Mutating a nanobody against a colicin immunity protein

The target is a colicin immunity protein from Pseudomonadota: MKNLDKNFLTETLQLVLDAIELHKNKMPAPLSIDVLNLVRKELEEMIKVMDPQIYTPSYPRFIIDWPDDTGLIEKLVDVDYYYKKIKNTK

The binder starts as this nanobody, numbered sequentially along its chain: EVQLVESGGGVVQPGGSLRLSCAASGFTISSNSMYWYRQAAGIERELIATINYNGGTKYVDSVKGRFTISRDNSENTMYLQMNSLRAEDTGLYYCARIMIIDGGNLYWGQGTLVTVSS

Computed backbone of the complex, before any changes:
Amino acid sequence: MKNLDKNFLTETLQLVLDAIELHKNKMPAPLSIDVLNLVRKELEEMIKVMDPQIYTPSYPRFIIDWPDDTGLIEKLVDVDYYYKKIKNTK
Amino acid sequence: EVQLVESGGGVVQPGGSLRLSCAASGFTISSNSMYWYRQAAGIERELIATINYNGGTKYVDSVKGRFTISRDNSENTMYLQMNSLRAEDTGLYYCARIMIIDGGNLYWGQGTLVTVSS
Repeated sequence: MKNLDKNFLTETLQLVLDAIELHKNKMPAPLSIDVLNLVRKELEEMIKVMDPQIYTPSYPRFIIDWPDDTGLIEKLVDVDYYYKKIKNTK
Repeated sequence: EVQLVESGGGVVQPGGSLRLSCAASGFTISSNSMYWYRQAAGIERELIATINYNGGTKYVDSVKGRFTISRDNSENTMYLQMNSLRAEDTGLYYCARIMIIDGGNLYWGQGTLVTVSS
């Protein structure tokens, strides 16, 4: 079972990319395009590093009061929570 | 080895109905957001409908109320039910998903042709 945490991050990145695609096509989407682009970059770095001591995302402050009935915000909160619990012993 | 195969296109009169299918392999359709795009001659492909991983659907205004996305998890297949078809709906219809591997570009099937004759 390899990189279960990476799969979680990758699935969330997929949702962020989906939201960006909706904005490109002028369809309703959660968050602003600027916040989505920030989150995209941060998820890519988290996937690459997988170590909260090396990289910690800044996006959680920017998503806290956004209304969302799509589940993306909740997923981004969960990603931050689980990422910060990654334990690397080296 | 991701594959998307569209089918169900054909010739139909205005006001008619068609159901398009998108058979997926290499990934699980129910865990992904999926898209329907269409392309009329001389125009860029346009997004017309999407279904996200939790089943929520969105449509462009031109098809709202006429088209319905759905999926069958047991067959790993997405559908587009098209009702009240109009001549402007004529075009090549593609199912798609976003591939993370190349920075979020869309991956497409071959398309299925829908012709609404006036």

All structures and binding changes here come from a model's assessment of each variant's interface, so they are computed rather than measured.

A useful variant should at least match the starting design, our current lead. Does G103A, in the binder's CDR3, clear that bar? Yes, it is predicted to bind about equally well. The glycine makes a backbone hydrogen bond to target R40, whereas alanine only grazes that residue, and binder I100 picks up packing against target L17. With no clear gain, the lead keeps its glycine.

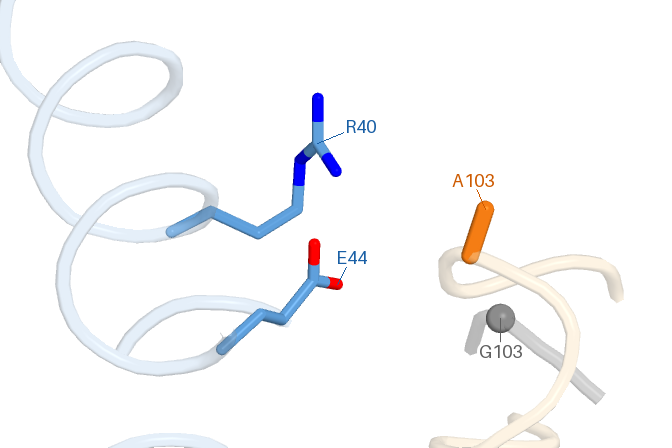
G103A near target R40 and E44, with the old side chain in gray, the new one in orange and target residues in blue. Each close-up shows one of several predicted models, with close polar atoms joined by dashes; the discussion ignores those that don't recur across predictions.

Does Y35I, in CDR1, improve the fit with the target? No, predicted binding worsens sharply. The tyrosine hydrogen bonds to target D18 and rests against E21, two acidic residues on a helix. Isoleucine has neither its hydroxyl nor its ring, which may explain why the model cannot place this variant reliably.

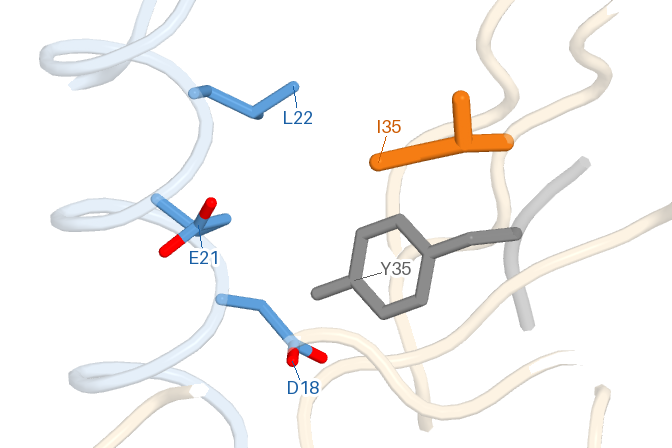
Y35I beside target D18, E21 and L22.

Could G103Q boost binding? No, it is expected to stay level, so the lead is unchanged. Glutamine preserves the backbone hydrogen bond to target R40. That bond needs no particular side chain, and this CDR3 position seems to have room for one.

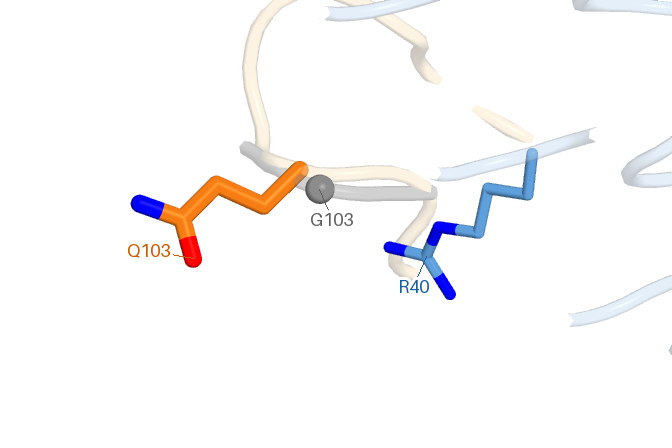
G103Q beside target R40.

Does S33K, in CDR1, lose or gain affinity? It loses a great deal in the prediction. Serine sits against target D18 and hydrogen bonds to it. Lysine might seem a natural partner for that acid, but the variant has no dependable modelled pose, and the contacts do not explain the loss.

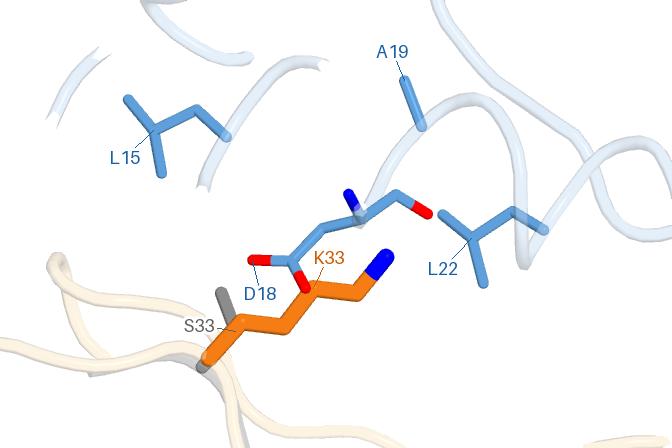
S33K laid onto the earlier design's pose, with target L15, D18, A19 and L22.

Does pairing Y35N with G104D favor binding or disfavor it? The model strongly disfavors the pair and leaves its placement uncertain. Asparagine is probably too short to reproduce the tyrosine's contacts with target D18 and E21. In CDR3, aspartate adds a charge where glycine just brushes target L17. Either mutation could contribute.

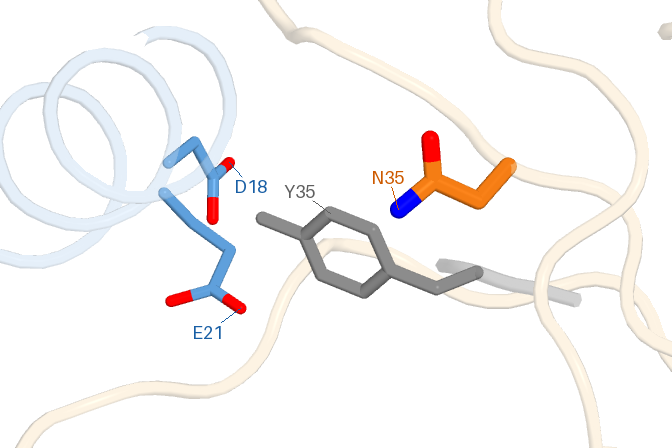
Y35N beside target D18 and E21.

Do R97T and I98R together improve, impair or maintain binding? They are predicted to maintain it, and neither is kept. In CDR3, T97 gives up a faint contact with target Q14. R98 still packs against target L17 and forms a salt bridge with E21, but loses the isoleucine's backbone hydrogen bond to Q14 and its packing on D18. Binder L47 also gains a backbone hydrogen bond to target N25. The gains and losses appear to cancel.

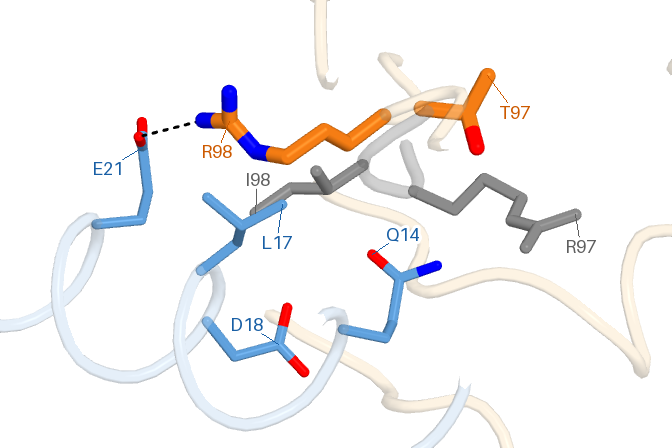
I98R and R97T with target Q14, L17, D18 and E21.

Is L106K, in CDR3, at least as good as the current lead? No, its predicted binding falls short, and its pose is uncertain. Leucine packs against target E21. Lysine offers that glutamate an opposite charge, but this apparently does not make up for the leucine's packing.

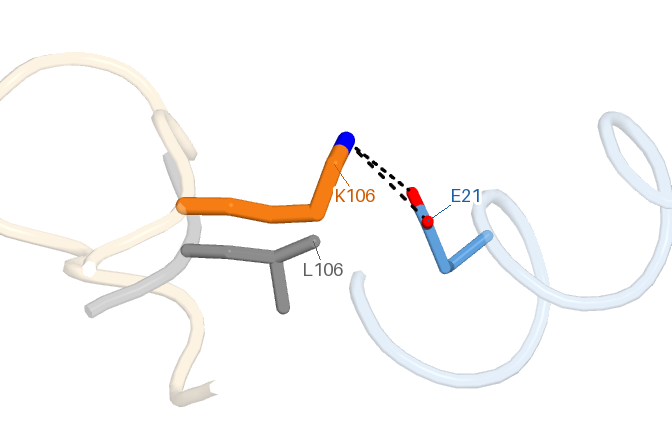
L106K beside target E21.

Does combining R97T with L106D make the surfaces more complementary? No, computed binding is much worse, with no reliable pose. Aspartate puts a negative charge where leucine meets target E21, so repulsion is plausible. Binder R97 only skims target Q14 in the lead, though this round cannot separate the two mutations.

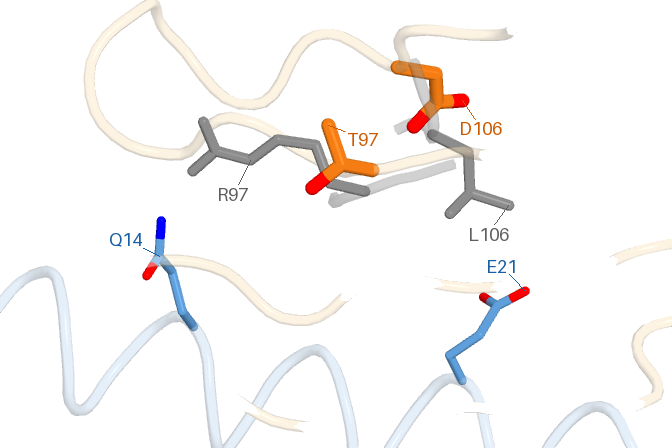
L106D and R97T with target Q14 and E21.

Could Y35K strengthen the interaction? No, it is predicted to weaken it severely, and the model finds no convincing complex. Lysine could in principle pair with target D18 or E21, but a flexible charged chain seems a poor substitute for a rigid ring that both packs and positions a hydroxyl.

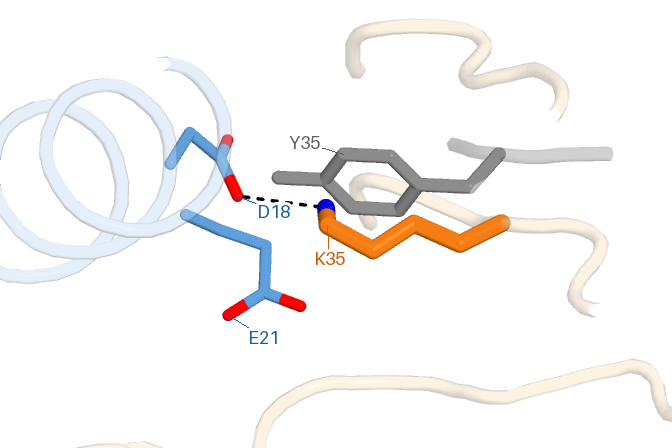
Y35K beside target D18 and E21.

Does L106R gain or lose affinity against the current lead? It loses heavily in the model, which cannot settle its pose. Lysine, aspartate and arginine all fare worse than leucine here, suggesting that this contact with target E21 suits a nonpolar side chain. Even glutamate has a hydrocarbon stretch to pack against.

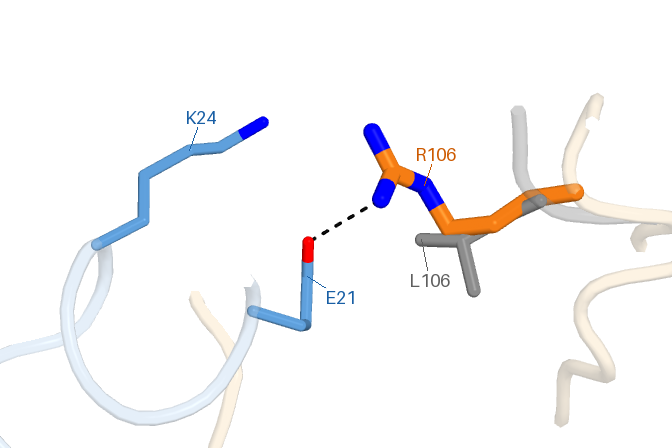
L106R near target E21 and K24.

Does S33A favor or disfavor binding? Neither, according to the prediction, so the starting design remains the lead. Alanine keeps the packing against target D18 but cannot make the serine's hydrogen bond, which suggests that this bond contributes little.

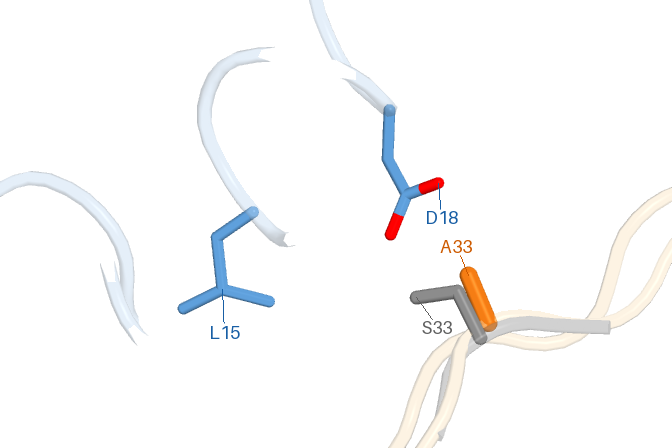
S33A near target L15 and D18.

Should we expect I98V to improve, impair or maintain binding? It is predicted to improve it, and this variant becomes the current lead. Valine, one carbon smaller, keeps the backbone hydrogen bond to target Q14 and the packing on L17 and E21, while letting go of D18. Elsewhere, framework Y37 gains a hydrogen bond to target N25, binder I100 reaches target L17, and binder S33 loses its hydrogen bond to target D18. The smaller side chain may let its neighbors settle more comfortably against the helix.

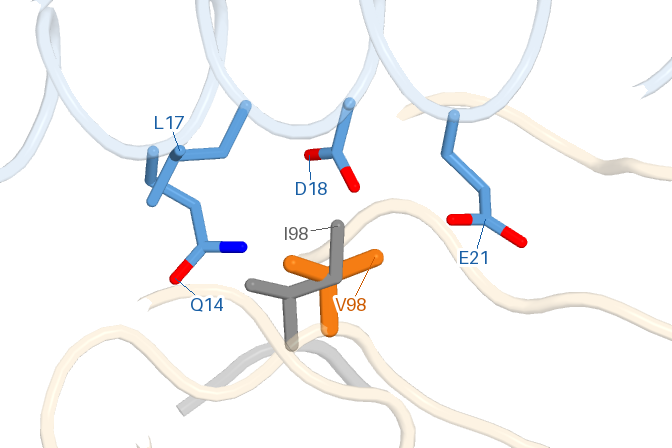
I98V with target Q14, L17, D18 and E21.

Does Y59F, in CDR2, measure up to the new lead? Yes, it matches it in predicted binding, though it is not carried forward. Both rings make only glancing contact with target M27, so the hydroxyl seems to matter little at this edge of the interface.

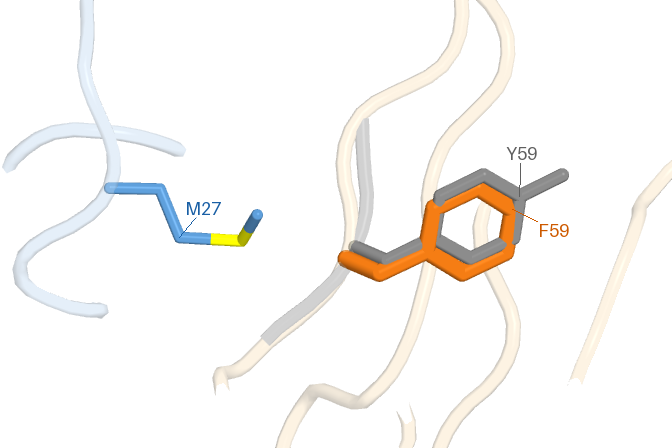
Y59F beside target M27.

Does S33R improve complementarity with the target? Yes, predicted binding improves greatly, and the mutation joins I98V in the lead. Arginine keeps the packing on target D18 and extends to L22. Binder N52 and N54 gain hydrogen bonds to the backbone of target T70 and D69, respectively, in a loop. Binder V98 now packs on target D18, while binder K58 loses its packing on target P28.

The longer reach and the new loop contacts plausibly account for the gain. Charge alone is an unlikely explanation, since no salt bridge to target D18 appears and lysine fares badly here, albeit in a design without I98V.

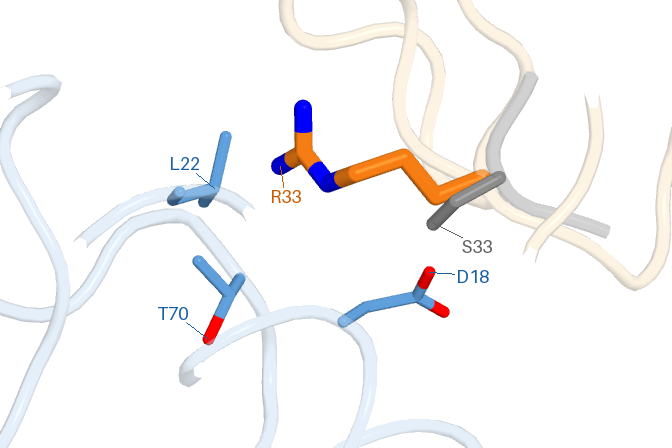
S33R with target D18, L22 and T70.

Could N32Y in CDR1 and N54R in CDR2 together boost binding? Yes, the model predicts a gain, and both enter the lead. Y32 packs against target Q14, which the smaller asparagine hardly reaches. R54 trades a hydrogen bond to the backbone of target D69 for packing on T70. Nearby, binder N52 moves its hydrogen bond from target T70 to D69, binder Y53 gains packing on target T70, and binder K58 loses a salt bridge with target D69. Broader packing may explain the gain, but neither mutation can be credited alone.

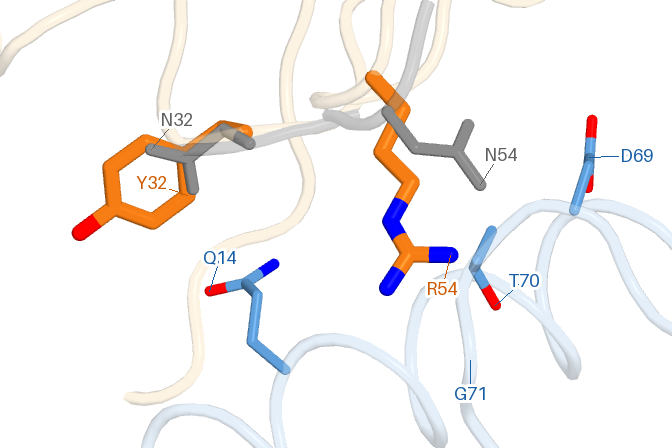
N54R and N32Y with target Q14, D69, T70 and G71.

Does Y35K lose or gain affinity in this updated lead? It again suffers a large predicted loss and has no trustworthy pose. The tyrosine's hydrogen bond to target D18 and its packing on E21 seem to remain important despite the contacts added elsewhere.

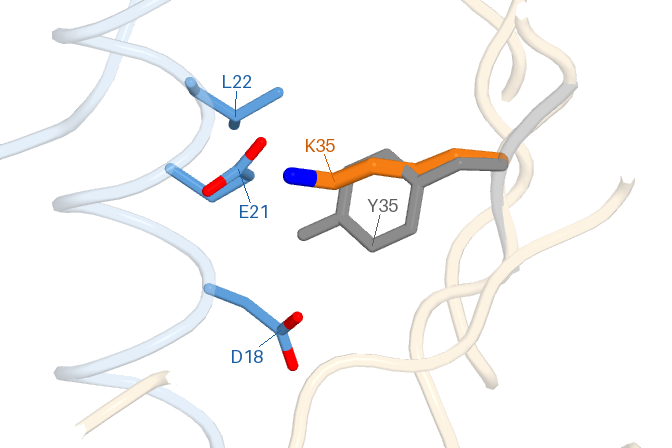
Y35K laid onto the earlier design's pose, with target D18, E21 and L22.

Does I100V, in CDR3, help or hinder binding? Neither, the model suggests, and isoleucine stays. Valine packs against the same target residues, T10, L13, Q14 and L17, so either branched, nonpolar side chain appears to suit this stretch of helix.

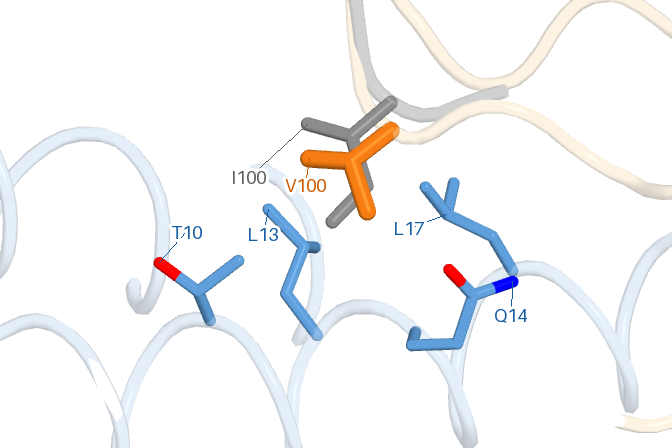
I100V with target T10, L13, Q14 and L17.

Is G56Y, in CDR2, likely to improve, impair or maintain binding? It is predicted to impair it. Like glycine, tyrosine makes only marginal contact with target D69. Meanwhile, binder N52 loses its hydrogen bond to that residue, and binder N52 and Y53 both stop packing on target T70. Replacing a flexible glycine with a bulky ring may disturb how CDR2 meets the target loop.

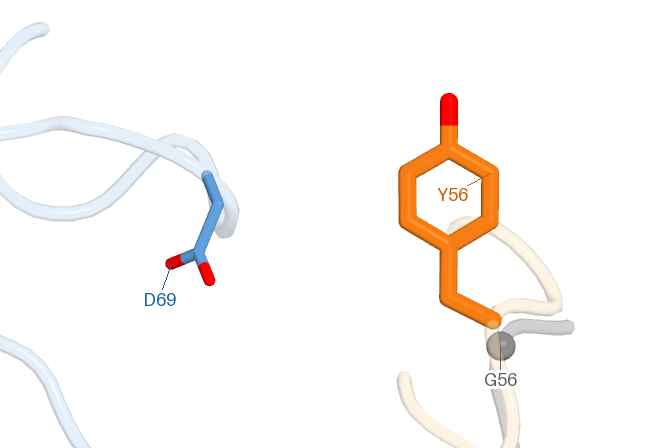
G56Y beside target D69.

Does I100F at least match the current lead? No, its predicted binding falls far short. Phenylalanine keeps the contacts with target L13 and L17 but loses T10 and Q14, and binder N52 loses its hold on target D69 and T70. The ring may be too bulky here, shifting the binder enough to affect CDR2.

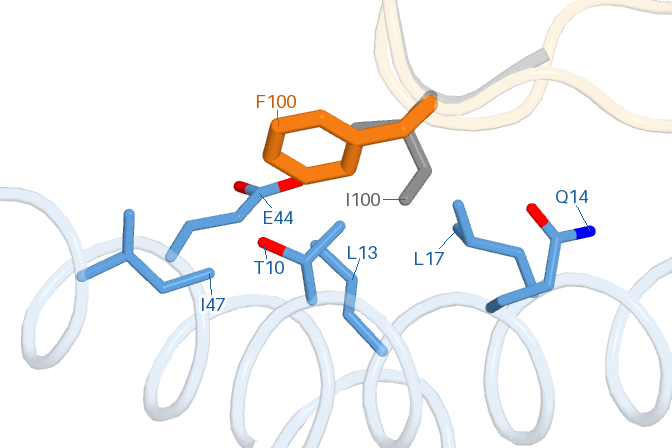
I100F with target T10, L13, Q14, L17, E44 and I47.

The best design overall carries N32Y, S33R, N54R and I98V. Its interface is modelled with confidence, and it is predicted to bind far better than the start.

Its sequence is: EVQLVESGGGVVQPGGSLRLSCAASGFTISSYRMYWYRQAAGIERELIATINYRGGTKYVDSVKGRFTISRDNSENTMYLQMNSLRAEDTGLYYCARVMIIDGGNLYWGQGTLVTVSS

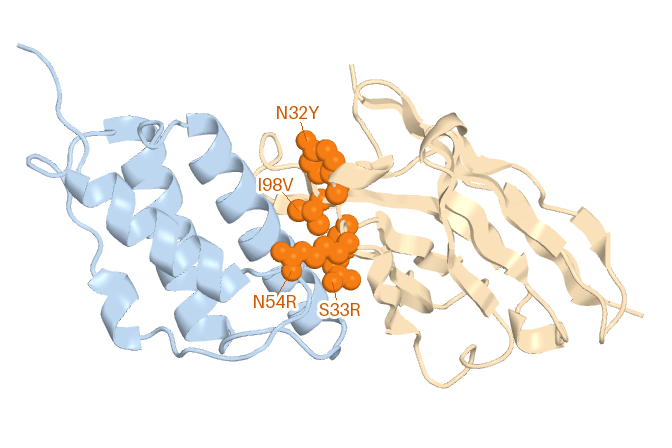
The whole final complex, with the target in pale blue, the binder in pale orange and side chains that differ from the start as orange spheres.

The predictions favor a binder that packs closely along the target helix from T10 to N25 while also holding the loop at D69 and T70. At the center, they favor tyrosine at binder position 35 against target D18 and E21, arginine at 33 across target D18 and L22, and leucine at 106 against target E21. In CDR3, compact branched side chains fit best: valine at 98, and isoleucine or valine at 100. The framework takes part too, with Y37 hydrogen bonding to target E21 and N25, and L47 packing on target N25 and M27, although neither is varied here.

Binder N52, Y53 and R54 engage the target loop, with R54 favored as a pair with Y32, whose ring lies against target Q14. Binder positions 59 and 103 tolerate the substitutions tried. The predictions argue against replacing binder Y35, or placing a charge at 106, lysine at 33, or a bulky ring at 56 or 100. Although the target helix is acidic, adding positive charge is no dependable route to better predicted binding, and the shape of the side chain appears to matter more.